Q: The target is a DUF433 domain-containing protein from Planctomycetia.

Target sequence: MPGSVPSARERTAWFLGTPALWPAWPFLPLVRRSQRRLELGVMIDSRSLGLTGRSATVFLANLLALPATLNEFLALPRETFDSAEEVAGAGWCVD

Starting minibinder: MRSLWEGLSAEDRADFRELHREYEALRERARREGASLEELREAEERIFDFLESRSGRRFSPEERERERRAIRREGLLGLFYHDLARRRR

The predicted pose of the binder on its target:
Amino acid sequence: MPGSVPSARERTAWFLGTPALWPAWPFLPLVRRSQRRLELGVMIDSRSLGLTGRSATVFLANLLALPATLNEFLALPRETFDSAEEVAGAGWCVD
Amino acid sequence: MRSLWEGLSAEDRADFRELHREYEALRERARREGASLEELREAEERIFDFLESRSGRRFSPEERERERRAIRREGLLGLFYHDLARRRR
Repeated sequence: MPGSVPSARERTAWFLGTPALWPAWPFLPLVRRSQRRLELGVMIDSRSLGLTGRSATVFLANLLALPATLNEFLALPRETFDSAEEVAGAGWCVD
Repeated sequence: MRSLWEGLSAEDRADFRELHREYEALRERARREGASLEELREAEERIFDFLESRSGRRFSPEERERERRAIRREGLLGLFYHDLARRRR
């Protein structure tokens, strides 16, 4: 029975893959502890928006301090992953 | 903090995803075949009406025109991005 309880990473990956539950869809704020700092990120629900073939991408951004335009946002530094599991595996959590 | 999406129930969100799919299909058809701008406008109005009735967000005629242009250029991602960015002012 303990092996059937999902880990924190597994719960995170599941939530990342369930955009219907995202409170600020199509955006999801993420946080990662890196050394002595918190890093802030934002995911977009690429699949629902017809951005086909895209892996999970985390833009290095603060959802509370977004650039004025979408184009500026999309030009921000980002980390690209092959799956929600890899996003969670890199230490990203839902903020 | 309160996005357009946060004002929708889970059932409303499912209904909205269907409107979104229909709109994107029509938008793509309009690009490919030159479908009527009237049809596209009608679909955009249904999206605005849905959001007003289900999420409590209001769109003035000027806002609808501005967001319509953004939706046609950037898809519905533009609508949600501008709504979110504007709420922080």

A: The complexes discussed here are computed models, so every binding outcome is a prediction rather than a measurement.

Q: What does Gly78 to Leu do, in the binder's fourth helix?

A: It ranks worse than the starting design. Gly78 grazes the target's Leu70, and with leucine there the binder has no reliable placement. There may be little room for a large side chain.

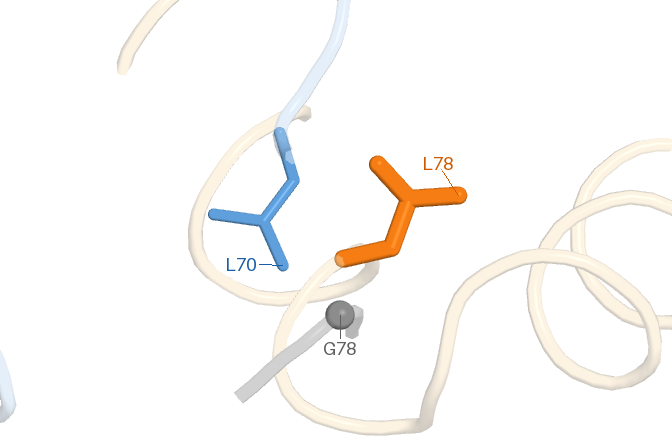
Gly78 to Leu, with the old residue gray, the new one orange and the target's Leu70 blue. In every panel, a dashed line is a polar contact in that particular model; only those that persist from model to model count as bonds in the text.

Q: What about His20 to Arg in the first helix, with Tyr81 to Ala in the fourth?

A: Predicted binding is greatly reduced. His20 lies against target Leu49. Tyr81 nestles among target Phe27, Leu66, Thr69, Leu70 and Phe73, and hydrogen-bonds to the backbone of Pro67 and Thr69. The mutant's pose is uncertain. Alanine probably leaves that hydrophobic pocket empty, though arginine may contribute too.

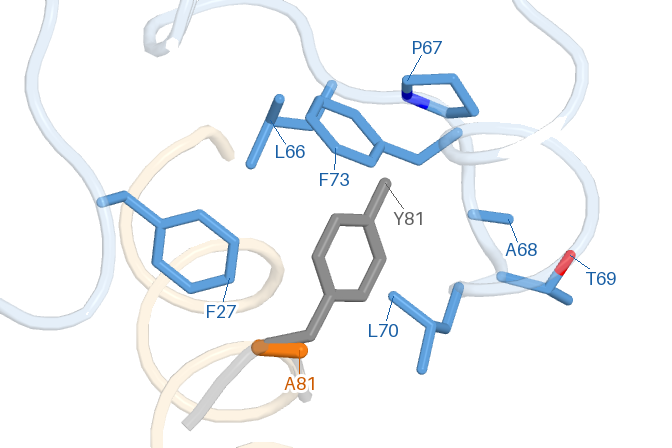
Tyr81 to Ala, overlaid on the earlier pose, near target Phe27, Leu66 and Phe73.

Q: And Arg13 to Leu, Tyr81 to Ala and Arg88 to Lys?

A: This mutant ranks far worse, with no dependable pose. Arg13, in the first helix, only brushes target Ala20, Trp22 and Pro23, while the loop residue Arg88 hydrogen-bonds to the target backbone at Leu63 and Leu64. Their effects cannot be separated from losing the tyrosine.

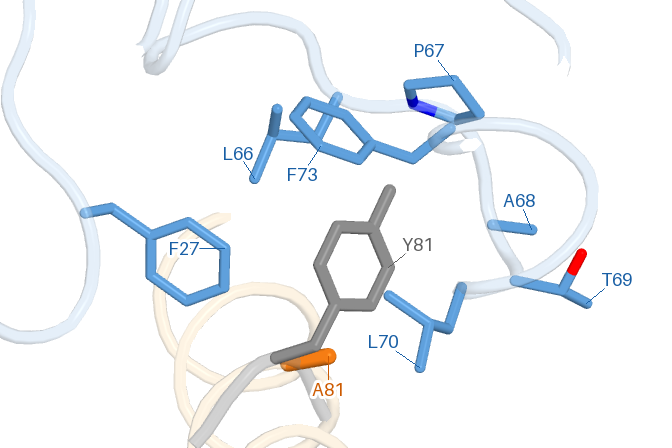
Tyr81 to Ala, placed on the earlier pose, beside target Pro67, Thr69 and Leu70.

Q: How does Leu84 to Phe fare, in the fourth helix?

A: Predicted binding is essentially unchanged, so leucine stays. Both side chains touch target Phe27 and Leu63, and phenylalanine swaps Leu66 for Ala24, apparently an even hydrophobic trade.

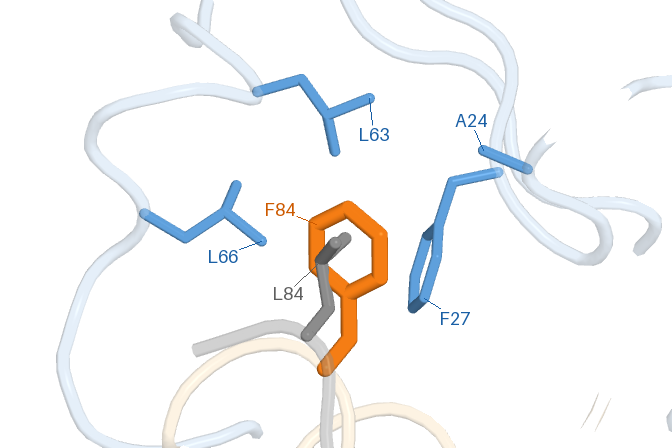
Leu84 to Phe among target Ala24, Phe27, Leu63 and Leu66.

Q: What happens with Phe80 to Ile and Tyr81 to Ile?

A: Predicted affinity decreases. Phe80 rests on target Trp25 and Pro26, and with both binder rings gone, no clear pose emerges. Isoleucine is hydrophobic, but perhaps too short to cover the same surfaces.

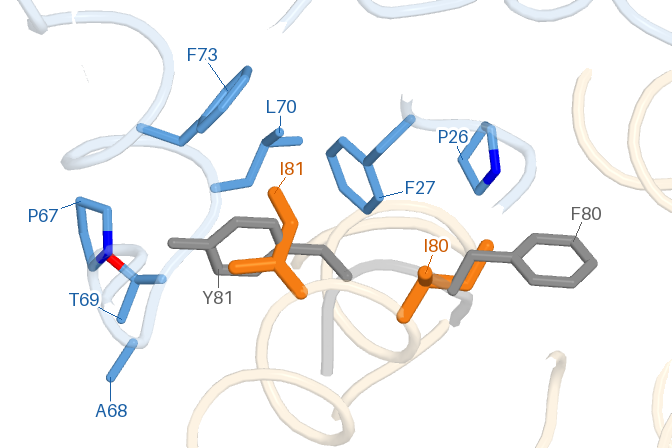
Phe80 to Ile and Tyr81 to Ile near target Pro26, Phe27 and Phe73.

Q: And Trp5 to Phe, Arg13 to Val and Tyr81 to Ile?

A: That combination is inferior by the score. Trp5, in a binder loop, normally leans on target Trp25. Shrinking it and Tyr81 plausibly removes packing at separate sites, but the mutant's placement is too doubtful to tell.

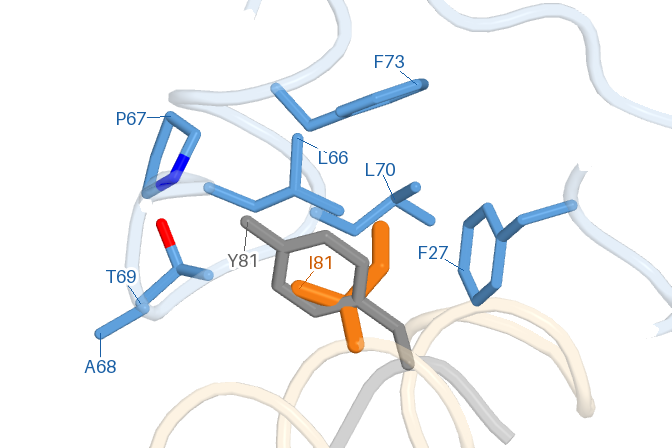
Tyr81 to Ile among target Phe27, Leu66, Leu70 and Phe73.

Q: What of Glu6 to Ile in that loop, with Glu74 to Pro in the third helix?

A: They are predicted to diminish binding sharply. Glu6 touches target Pro23 and Glu74 touches target Leu70, whereas the mutant finds no convincing pose. Proline may distort the helix, though its effect is not isolated.

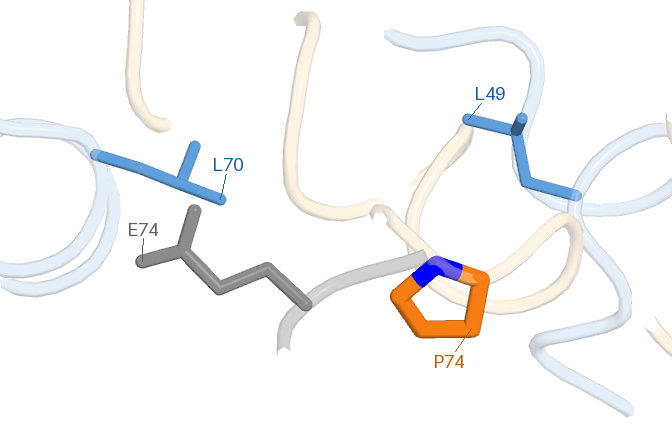
Glu74 to Pro, overlaid on the earlier pose, with target Leu49 and Leu70.

Q: How about Ser3 to Ala, Glu74 to Leu and Tyr81 to Ile?

A: This ranks far worse and cannot be docked reliably. Ser3, in a loop, ordinarily meets target Ala24. Leucine should suit both the helix and target Leu70, so the missing tyrosine is the likeliest cause.

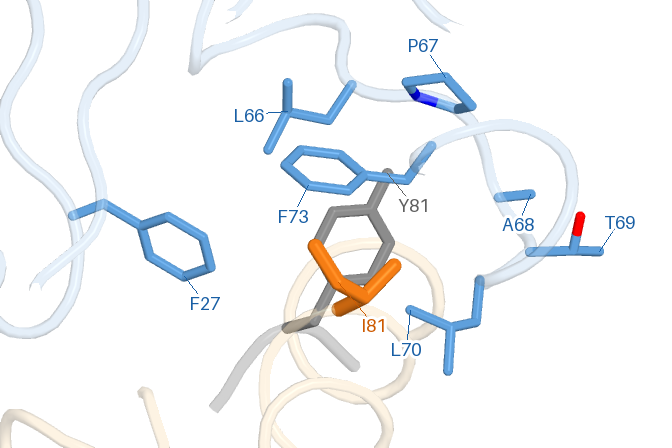
Tyr81 to Ile beside target Phe27, Pro67 and Thr69.

Q: And Arg13 to Lys with Tyr81 to Met?

A: Predicted affinity decreases steeply, and the pose is unresolved. Lysine preserves the charge at a marginal contact, which suggests that flexible methionine is a poor substitute for tyrosine's ring and hydroxyl.

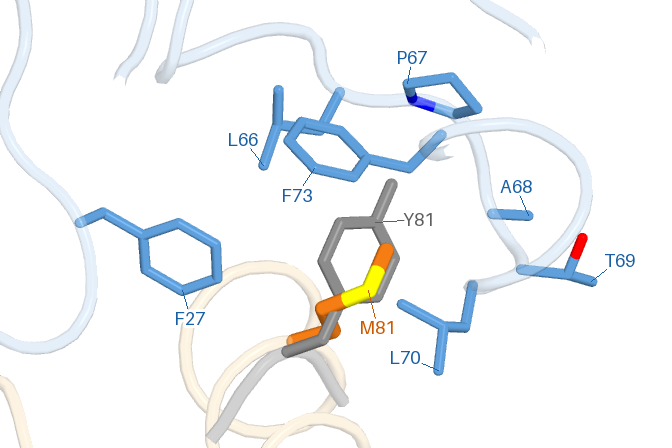
Tyr81 to Met among target Phe27, Leu66 and Phe73.

Q: What does His20 to Ala do?

A: It is predicted to boost binding greatly, and becomes the best design so far. Where histidine presses on target Leu49, alanine just skims Ser48 and Leu49. Binder Arg13 now packs against target Pro23 and hydrogen-bonds to the backbone of Trp22 and Pro23, although binder Trp5 loses target Trp25. A smaller side chain may let the first helix settle more comfortably.

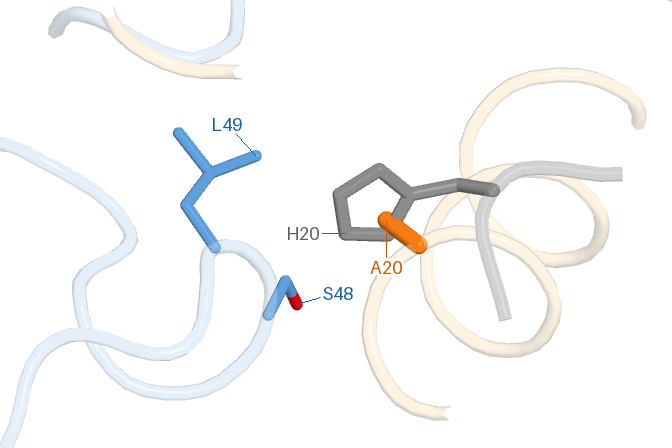
His20 to Ala beside target Ser48 and Leu49.

Q: On that design, what about Ala10 to Pro, Arg21 to Ile and Ala85 to Ile?

A: Predicted binding is improved, and all three carry forward. In the first helix, Pro10 has no lasting contact, and Ile21 keeps arginine's contact with target Ser48. In the fourth, Ile85 adds hydrophobic packing against target Leu66. Binder Trp5 regains target Trp25 and hydrogen-bonds to the Trp22 backbone, while binder Arg13 loses its new contacts. No single substitution can take the credit.

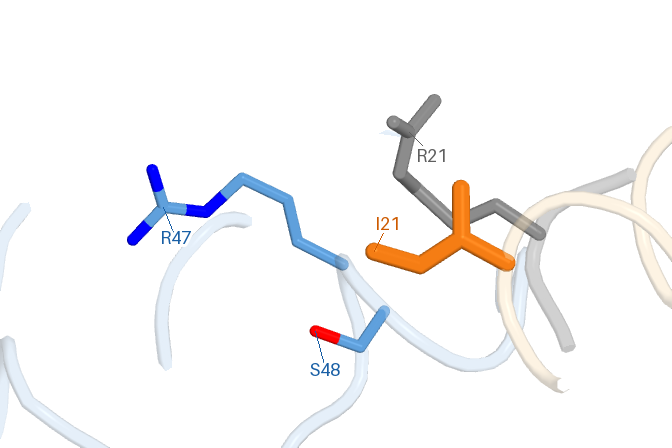
Arg21 to Ile beside target Arg47 and Ser48.

Q: What comes of Glu24 to Ala, Arg54 to Leu and Tyr81 to Ala?

A: The mutant ranks far worse than the best design so far, with no trustworthy pose. Glu24, in the first helix, lies against target Leu49, while Arg54, in the second, has no stable target contact. The vacated tyrosine pocket is again the main suspect.

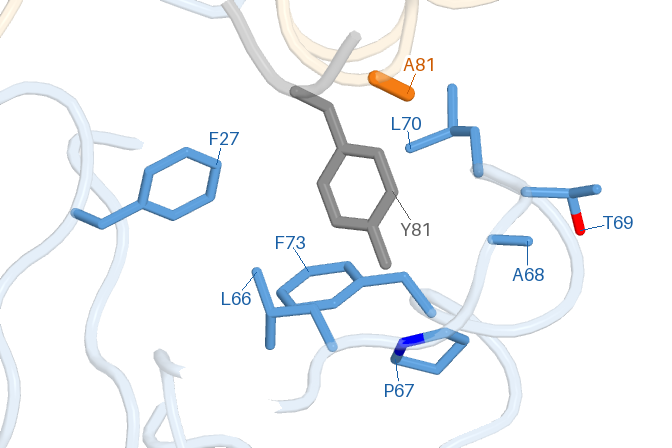
Tyr81 to Ala, superimposed on the earlier pose, near target Phe27, Leu70 and Phe73.

Q: And Ala20 to Ile, Gly78 to Gln and Phe80 to Ile?

A: This is far inferior by the score. Ile20 reaches target Trp25 and Gln78 meets target Leu70, but Ile80 loses target Trp25 and scarcely reaches Pro26. Binder Trp5 also loses its hydrogen bond and some packing. Added bulk, the missing ring, or both may spoil the fit.

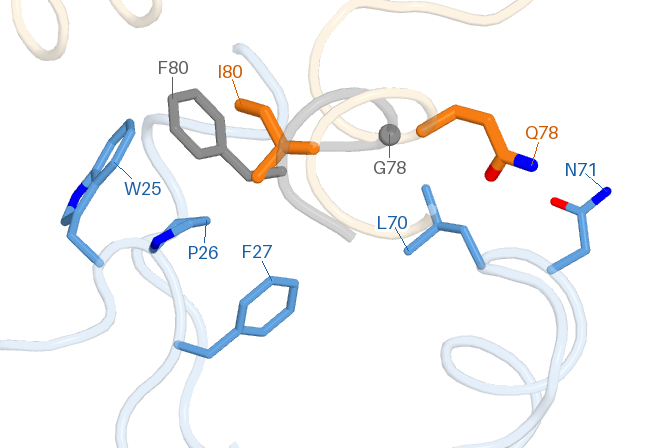
Phe80 to Ile and Gly78 to Gln with target Trp25, Pro26 and Leu70.

Q: How do Ile21 to Lys, Tyr81 to Phe and Leu84 to Pro fare?

A: Predicted binding is much reduced, and the binder shifts. Lys21 still touches target Ser48. Phe81 keeps tyrosine's packing but, lacking the hydroxyl, loses the bond to the target's Pro67 backbone. Pro84 gives up leucine's contacts and may bend the helix, so the hydroxyl's own value remains unclear.

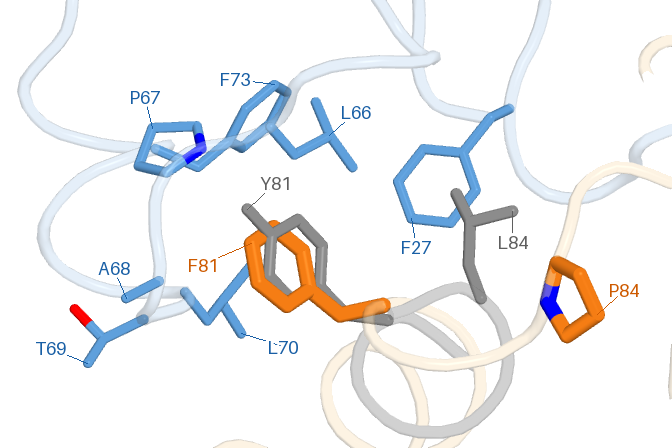
Tyr81 to Phe and Leu84 to Pro near target Phe27, Leu66 and Pro67.

Q: What about Trp5 to Phe with Glu24 to Ala?

A: The pair ranks worse. Trp5 here spans target Ala20, Pro23, Ala24 and Trp25 and bonds to the Trp22 backbone. Phenylalanine, smaller and without a ring NH, retains only Trp25. Binder Ala24 also loses its packing against target Leu49. Either loss could matter.

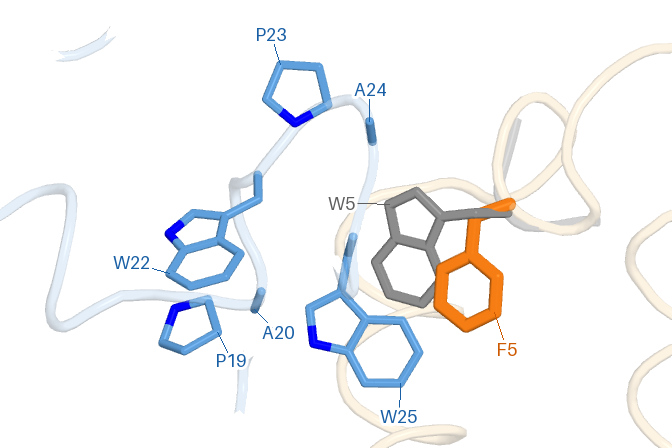
Trp5 to Phe beside target Trp22, Pro23, Ala24 and Trp25.

Q: And Arg17 to Leu with Glu24 to Thr, both in the first helix?

A: Predicted affinity increases, and both are kept. Leu17 preserves arginine's packing against target Pro19, Ala20 and Trp25, but loses a salt bridge to Asp45 and a hydrogen bond to Ser48. Thr24 still meets target Leu49. The contacts alone do not explain the gain, though uncharged side chains may be easier to bury on these nonpolar surfaces.

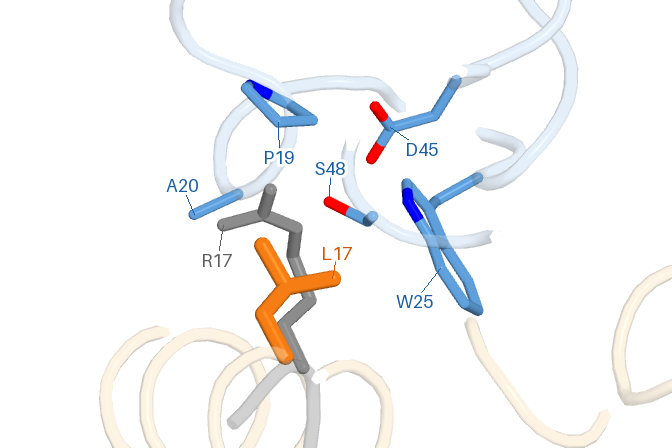
Arg17 to Leu with target Pro19, Ala20, Trp25, Asp45 and Ser48.

Q: Which design is best overall?

A: The one combining Ala10 to Pro, Arg17 to Leu, His20 to Ala, Arg21 to Ile, Glu24 to Thr and Ala85 to Ile. It ranks far better than the start, and its interface is confidently predicted.

Its sequence: MRSLWEGLSPEDRADFLELAIEYTALRERARREGASLEELREAEERIFDFLESRSGRRFSPEERERERRAIRREGLLGLFYHDLIRRRR

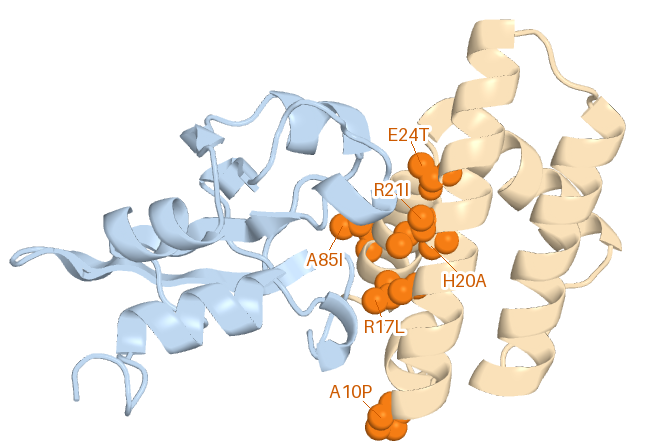
The whole final complex, with the target pale blue, the binder pale orange and the substituted side chains as orange spheres.

Q: What does this target want from a binder?

A: The predictions favor a hydrophobic face on the fourth helix. Tyr81 fills the pocket around target Phe27, Leu66, Leu70 and Phe73 and bonds to the backbone. Phe80 covers target Trp25 and Pro26, Leu77 meets target Phe27, Ile44, Leu49 and Leu70, and binder position 84 accepts leucine or phenylalanine.

Elsewhere on the binder, they favor tryptophan at 5 and a small alanine at 20, the only gain traced to one substitution. Uncharged residues at 17, 21 and 24 are supported in combination.

They disfavor replacing Tyr81: every mutant doing so ranks worse, although each carries other substitutions. The same caveat applies to shrinking Trp5 or Phe80 and to proline at 74 or 84. They also argue against bulk at Gly78, where leucine alone reduces predicted binding.